# Nanobody substitutions against a Portibacter RNA-binding protein

The target is an RNA-binding protein from Portibacter, possibly a single domain of it: MPIKDILSNFIKQNKITPGYYNAKVQQIWEAKMGPSVNKHTRSVILSKDQLYIKVDSAPLKNEFMLSKDKIIALLNKELGSEIIKKIFIN

The starting binder is a nanobody (VHH): QVQLQESGGGLVQAGGSLRLSCAASGSTSGIFYMGWYRQAPGKQREFVAISFSASTDYAGSVKGRFTISRDNAKNTVYLQMNSLEPEDTAVYYCNVNVNFVQYWGQGTQVTVSA

This is the structural model for those sequences.
């Protein structure tokens, strides 16, 4: 059984869903978006299936608005499951 | 796999100009952004400029002097550096994000003499 499936089963069986995924998505964001994007990212918060991203850069906000579906798809791939369904950029 | 080739560095007197280039080749479908960082001796790497698909951003210390631009047909990002100061002396690194994967160039030296 692949390690991803083992971890997913562990999470489901131990009810470590909301806090685990919120922390995990923040780690993925930090690791994948690069120093410049992270410098302008104020917060990344996952609540249930909704991702809230605050940025302090109007150009970056506009870029994320154009890339919502791509961001969701890439983050879910890294999470190993279809967790994120909507994204809100403030 | 993405390969980055930087060029355009060199020695210039204060007040002068240089234009850096960084060409991306390989699996370049899905470039999210292209940008520039720099690292002076004994300092941490710092942000210089970034180009997204529709917008750009700059470090405060280079605003008004540096201009980032892209040629999307060539997958190439440029950094036009004007009014150079000795404090701009550093190795300049190209940074490209392709589908959440970070790529870095080998760096090109910029030296600004007083």
């Amino acid at each position: 059984m692949p390690i991803k499936d083992i971890l997913s089963n562990f999470i489901k069986q131990n009810k470590i869903t909301p806090g685990y995924y919120n922390a995990k998505v923040q780690q993925i964001w930090e690791a994948k978006m690069g120093p410049s994007v992270n410098k302008h990212t104020r917060s990344v918060i996952l609540s249930k299936d909704q991702l809230y991203i605050k940025v302090d850069s109007a150009p970056l906000k506009n870029e994320f608005m154009l890339s919502k579906d791509k961001i969701i798809a890439l983050l879910n791939k890294e999470l190993g499951s279809e967790i994120i369904k909507k994204i809100f950029i403030n | 796999q993405v390969q980055l080739q930087e060029s355009g560095g060199g020695l210039v007197q204060a007040g002068g100009s240089l234009r850096l280039s960084c060409a991306a080749s390989g699996s370049t479908s899905g470039i999210f952004y292209m940008g520039w960082y720099r690292q002076a001796p004994g300092k941490q790497r710092e942000f210089v400029a970034i180009s997204f698909s529709a917008s750009t951003d700059y470090a405060g210390s280079v605003k008004g002097r540096f201009t980032i631009s892209r040629d999307n047909a060539k997958n190439t990002v440029y950094l036009q550096m004007n009014s150079l100061e000795p404090e701009d002396t550093a190795v300049y690194y190209c940074n490209v994000n392709v589908n959440f994967v970070q790529y870095w160039g080998q760096g090109t030296q910029v030296t600004v003499s007083a």

The site is mostly helical. One part, around target Ala31 to His40, offers backbone groups, Pro35 and the Ser36 hydroxyl. The other, around target Pro59 to Leu74, mixes hydrophobic side chains with Glu63, Ser67 and Lys70.

All structures and binding effects here are computed, not measured in a lab. Numbering is sequential along each chain, without an antibody scheme. Every substitution is in the binder, and each variant is built on and compared with the baseline, meaning the best design so far.

## CDR1 and the target's hydrophobic surface

Tyr33Ala removes a CDR1 residue that hydrogen-bonds to the backbone of target Met33 and lies against target Val37. This variant should bind less avidly than the baseline. It cannot be placed reliably on the target, probably because a methyl group replaces neither the ring's surface nor its hydroxyl.

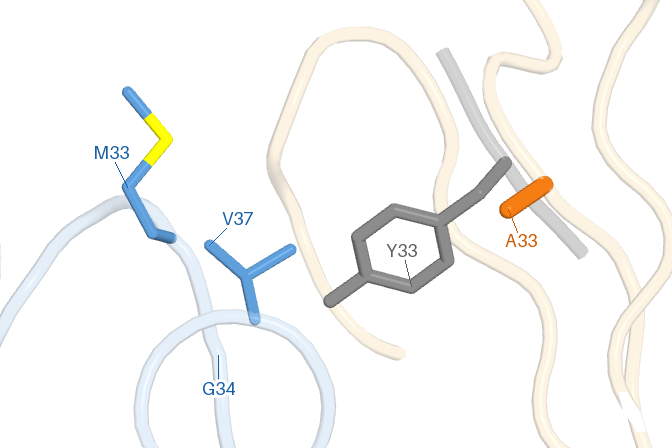
Tyr33Ala near target Met33, Gly34 and Val37, with the old side chain gray, the new one orange and target residues blue. Here and below, any dashes link polar atoms that lie close in one sampled model; the text counts only contacts that most of the models share.

Phe32Gln changes the neighbouring ring, which rests against target Met33, Glu63 and Phe64. The predicted affinity trails that of the baseline. No dependable binding mode emerges, and a polar amide is presumably a poor partner for this largely greasy patch.

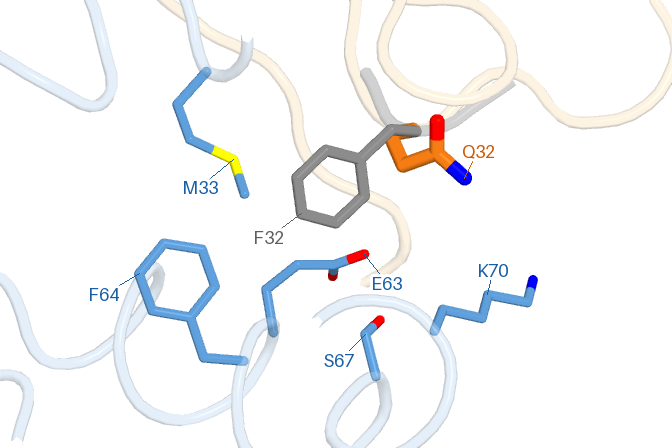
Phe32Gln near target Met33, Glu63 and Phe64.

Gly30Arg+Tyr33Ala+Ser53Thr spans CDR1 and CDR2. Gly30 grazes target Lys70, Tyr33 meets target Met33 and Val37, and Ser53 hydrogen-bonds to target Glu63 through both backbone and side chain. The modelled interface is plausibly less stable, and its geometry is uncertain. Tyr33Ala was unfavorable alone and could account for this, so we learn little about the other two.

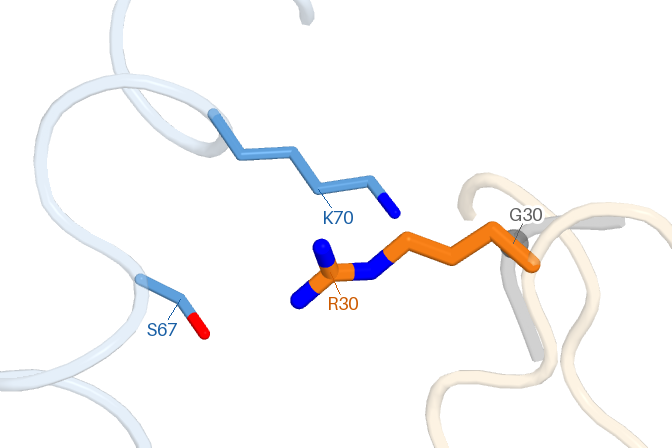
Gly30Arg near target Ser67 and Lys70, with the variant overlaid on the baseline's pose.

## CDR3 beside target Lys70

Asn99Ser shortens a CDR3 side chain that hydrogen-bonds to target Lys70. The substitution is predicted to be roughly binding-neutral. Ser99 loses that bond and only brushes target Leu74, which suggests the bond contributes little. Exposed polar groups often do about as well with water as with each other. The starting design remains the baseline.

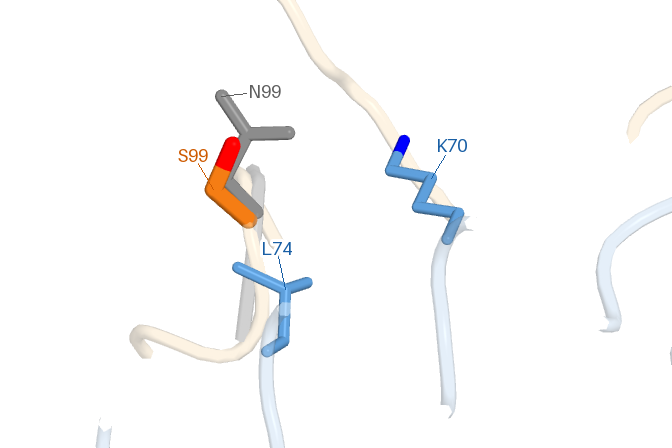
Asn99Ser near target Lys70 and Leu74.

## CDR2 and its surroundings

Gly30Leu+Ile50Val+Ser55Lys pairs a CDR1 change with two in CDR2. Gly30 and Ile50 have only glancing contact with target Lys70 and Ser36, respectively, while Ser55 sits against target Pro59 and hydrogen-bonds to its backbone. Modelled with the target, this variant is seemingly a weaker binder. Its placement is unreliable. A long lysine might not fit where serine did, but no single substitution can be blamed.

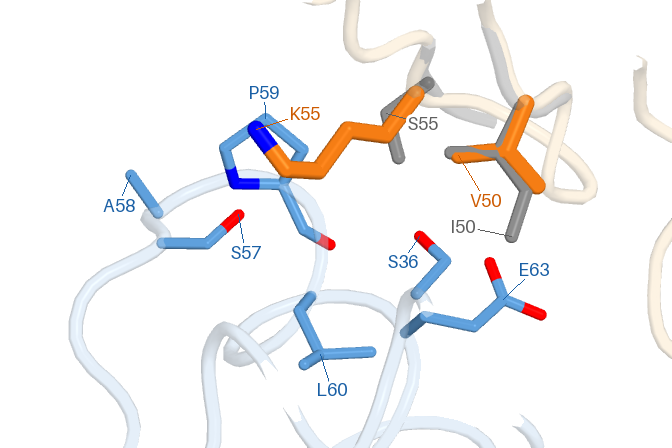
Ser55Lys and Ile50Val near target Ser36, Pro59 and Leu60, with the variant overlaid on the baseline's pose.

Ile50Thr alters just the residue that skims target Ser36. This binder should bind more avidly than the baseline. Thr50 nestles against that serine and hydrogen-bonds to it. Binder Tyr33 and Tyr37 also gain contacts with it, and Phe32 reaches target Val37, though Phe100 loses target Ile71. The likely reason is that threonine keeps the branched shape while offering a partner to the target's hydroxyl. Ile50Thr joins the baseline.

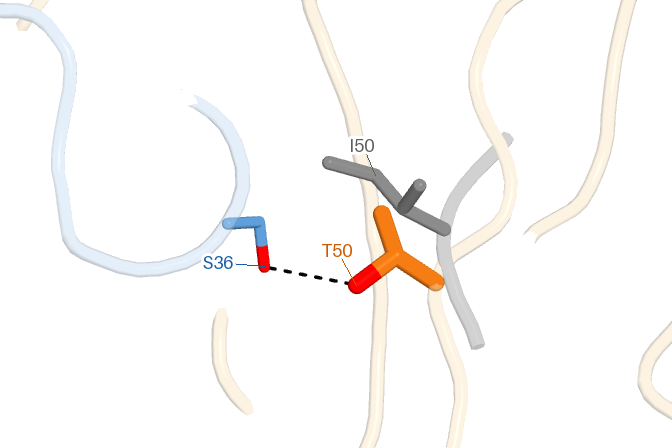
Ile50Thr beside target Ser36.

Ser53Thr adds a methyl group to a residue hydrogen-bonded to target Glu63. The computed affinity about equals that of the baseline. Thr53 keeps the side-chain bond and adds one through its backbone. Since either residue supplies a hydroxyl, the carboxylate may be served equally well. The baseline keeps serine.

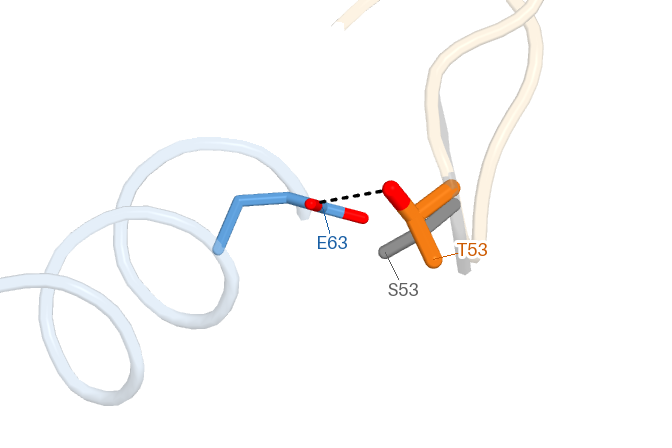
Ser53Thr beside target Glu63.

Thr56Gly strips the side chain from a CDR2 residue with no lasting target contact. The predicted interface is plausibly less stable. Gly56 makes no lasting contact either, but binder Phe32 loses target Val37, Phe52 loses target Ser36, and Asn97 loses its hydrogen bond to the target Met33 backbone. Glycine may loosen the loop and so unsettle contacts some distance away.

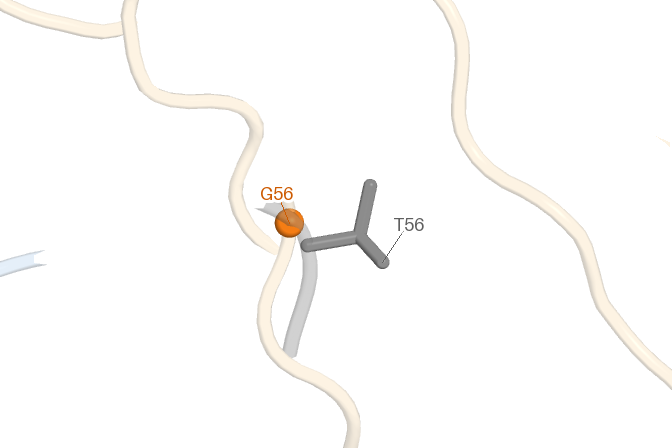
Thr56Gly, with no target residue close enough to draw.

## CDR1 and CDR3 across the two parts of the site

Gly30Arg, now alone, puts a long cationic side chain where glycine has no persistent contact in the current baseline. It is predicted to disfavor binding. Arg30 does form a salt bridge with target Glu63 and a hydrogen bond to target Ser67, but binder Asn97 loses its bond to the target Met33 backbone. The new interactions may not repay the cost of desolvating and ordering an arginine.

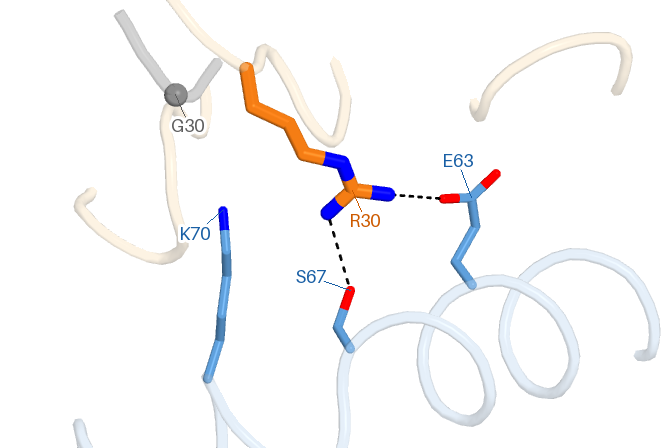
Gly30Arg near target Glu63, Ser67 and Lys70.

Gly30Arg+Ser53Thr+Gln102His revisits the non-contacting Gly30 and the Ser53 bonded to target Glu63. It also replaces Gln102 in CDR3, which hydrogen-bonds to the target Lys32 backbone and touches target Gly34. In the model, this variant is seemingly a stronger binder, and all three substitutions are carried forward.

His102 lies along target Lys32 to Pro35, hydrogen-bonds to the target Ala31 backbone and pairs main chain to main chain with target Lys32. Arg30 and Thr53 make only faint contact. Among the other shifts, binder Phe100 trades target Leu74 for Phe64 and Ser67, and binder Asp57 loses a salt bridge to target Lys39. Histidine is the likeliest contributor, since neither companion helped alone, but it is not tested separately and the three may cooperate.

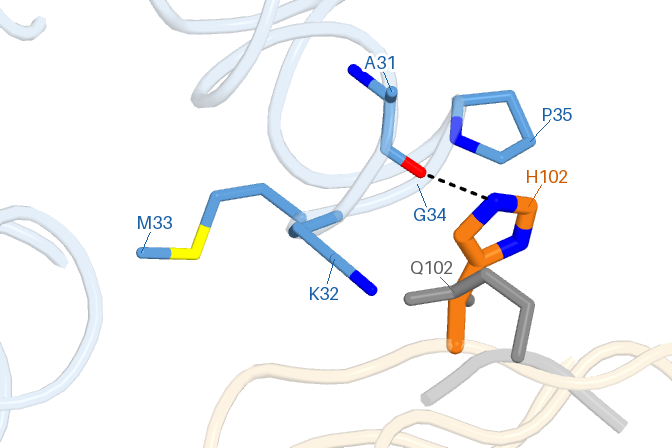
Gln102His along target Ala31 to Pro35.

Phe32Tyr adds a hydroxyl to the ring that now contacts target Val37, Leu60, Glu63 and Phe64. The binder should bind far less avidly than the baseline. The complex has no trustworthy arrangement. As with glutamine, a polar group seems unwelcome here, and the extra length may also crowd the site.

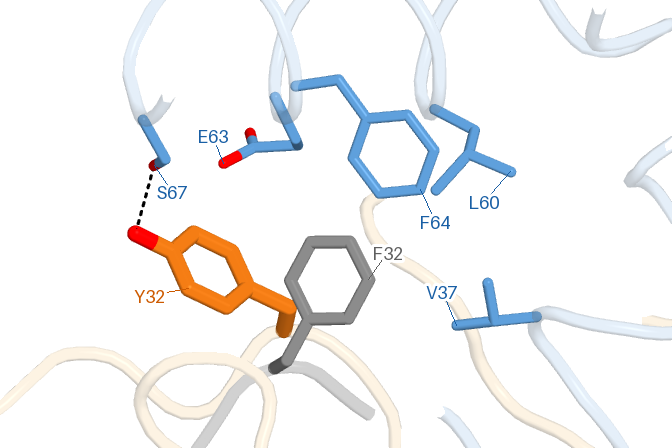
Phe32Tyr among target Val37, Leu60, Glu63 and Phe64.

His102Thr replaces the ring that covers target Lys32 to Pro35 and bonds to the target Ala31 backbone. The expected affinity trails the baseline's by a wide margin. Thr102 merely grazes target Lys32, Gly34 and Pro35, and the position's hydrogen bonds are gone. Binder Phe52 and Thr53 gain contacts with target Glu63, apparently without compensating. A short, branched side chain probably cannot span this stretch.

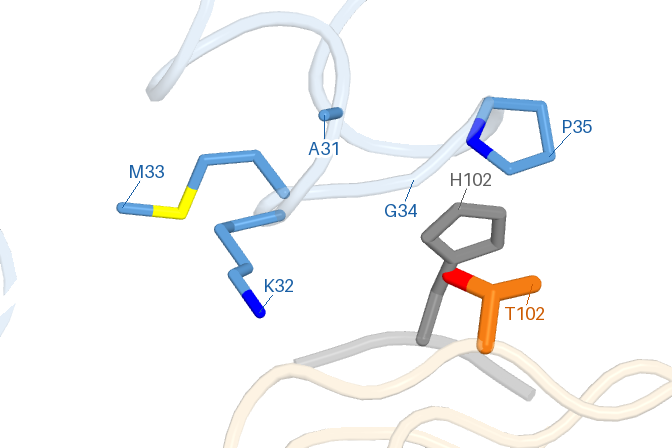
His102Thr along target Ala31 to Pro35.

Phe32Ile puts an aliphatic side chain in place of the ring against target Val37, Leu60, Glu63 and Phe64. The modelled interface is plausibly more stable, and Ile32 enters the baseline. Of those partners it keeps only Glu63. Binder Arg30 gains a hydrogen bond to target Ser67, while Tyr33 loses its bond to the target Met33 backbone. These contacts do not explain the gain, though a compact nonpolar residue may simply fit with less strain.

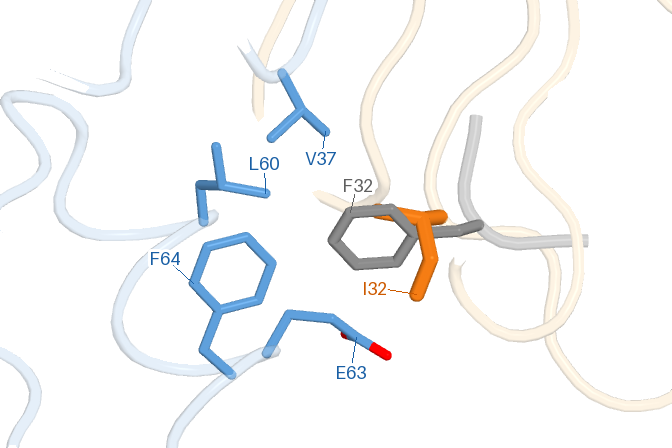
Phe32Ile near target Val37, Leu60, Glu63 and Phe64.

His102Asn substitutes an amide for the imidazole lying along target Ala31 to Pro35. It is predicted to disfavor binding strongly. Asn102 keeps the main-chain bond with target Lys32 but otherwise touches only target Gly34, and binder Ile32 loses target Glu63. Together with the threonine variant, this suggests that polarity is not enough: the ring's reach and flat surface seem to matter.

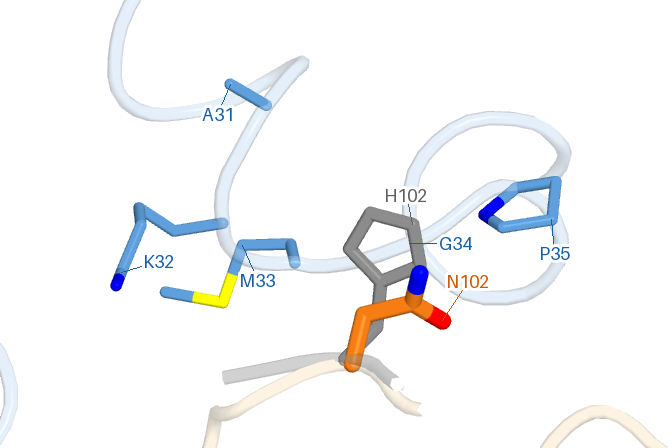
His102Asn along target Ala31 to Pro35.

## The CDR3 tip and the helix around target Ile71

Phe100Met replaces a ring that sits against target Met33, Phe64, Ser67 and Ile71. The modelled variant is seemingly a weaker binder. Met100 retains the hydrophobic partners and exchanges target Ser67 for Leu74, so the contacts alone say little. A rigid, broad ring may fill this patch better than a flexible thioether.

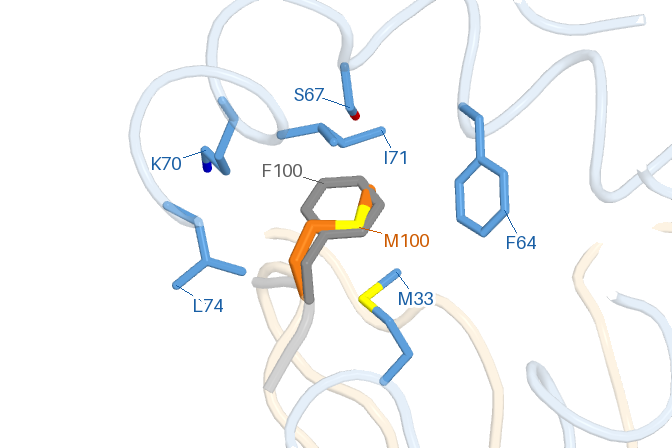
Phe100Met near target Met33, Phe64, Ser67, Ile71 and Leu74.

Asn99Asp introduces a negative charge at a residue that by now only brushes target Lys70. The binder should bind about as avidly as the baseline. Asp99 forms no salt bridge or other lasting contact, although binder Thr53 regains a hydrogen bond to target Glu63. Position 99 probably faces mostly solvent, and the baseline keeps asparagine.

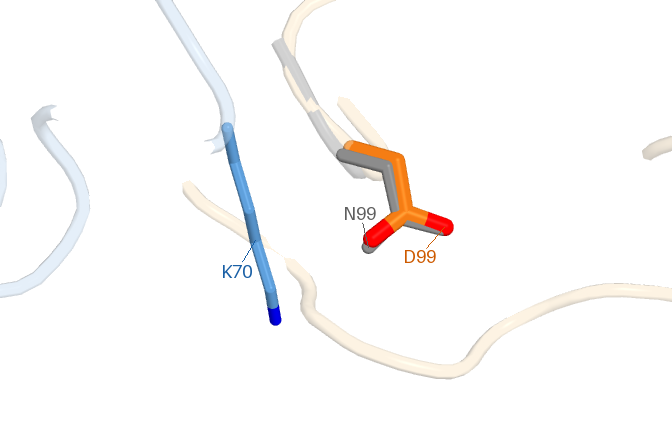
Asn99Asp near target Lys70.

Asn99Pro changes the same residue at the fringe of target Lys70. The predicted affinity falls far below that of the baseline, and no reliable docked structure results. Since serine and aspartate are tolerated, the backbone is the likely cause. Proline restricts its angles and removes an amide hydrogen, which could displace the adjacent binder Phe100.

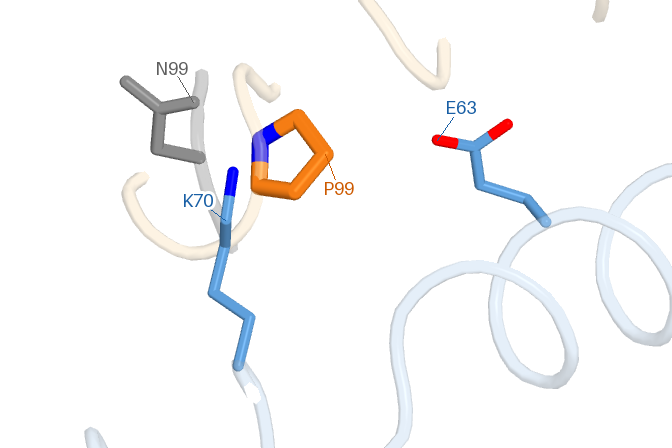
Asn99Pro near target Glu63 and Lys70.

## The assembled interface

The best design overall carries Gly30Arg+Phe32Ile+Ile50Thr+Ser53Thr+Gln102His. It is predicted to bind far better than the starting nanobody, with a confidently modelled interface.

Its sequence is: QVQLQESGGGLVQAGGSLRLSCAASGSTSRIIYMGWYRQAPGKQREFVATSFTASTDYAGSVKGRFTISRDNAKNTVYLQMNSLEPEDTAVYYCNVNVNFVHYWGQGTQVTVSA

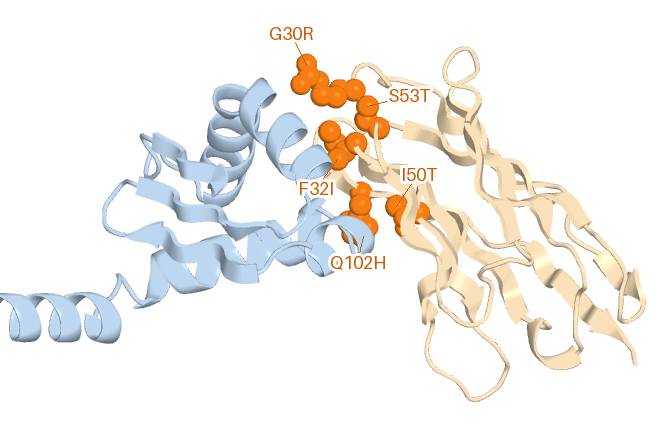
The whole final complex, with the target pale blue, the binder pale orange and side chains that differ from the start as orange spheres.

## What this target wants from a binder

Along target Ala31 to Pro35, the predictions strongly favor histidine at binder position 102 over threonine or asparagine, apparently because it combines backbone hydrogen bonding with broad coverage. Target Ser36 is best served by a small hydroxyl-bearing residue, Thr50, with binder Tyr33 and Tyr37 around it. Binder Tyr37, Asn95 and Trp104 flank target Pro35, and Phe52 contacts target Ser36, His40 and Leu60, though none of these four was varied.

On the hydrophobic surface, the predictions favor phenylalanine over methionine at binder position 100, facing target Met33, Phe64 and Ile71. Position 32 does best with compact, nonpolar isoleucine, and poorly with glutamine or tyrosine.

The polar rim looks less decisive. Binder position 53 accepts serine or threonine, and position 99 accepts asparagine, serine or aspartate. Arg30 pairs with target Glu63 in the final model, but it is unfavorable alone and was kept only as part of a combination.

The predictions argue against trimming binder Tyr33 to alanine, and against glycine at position 56 or proline at position 99. Those last two positions hardly meet the target, yet they appear to hold the loops in the shape it prefers.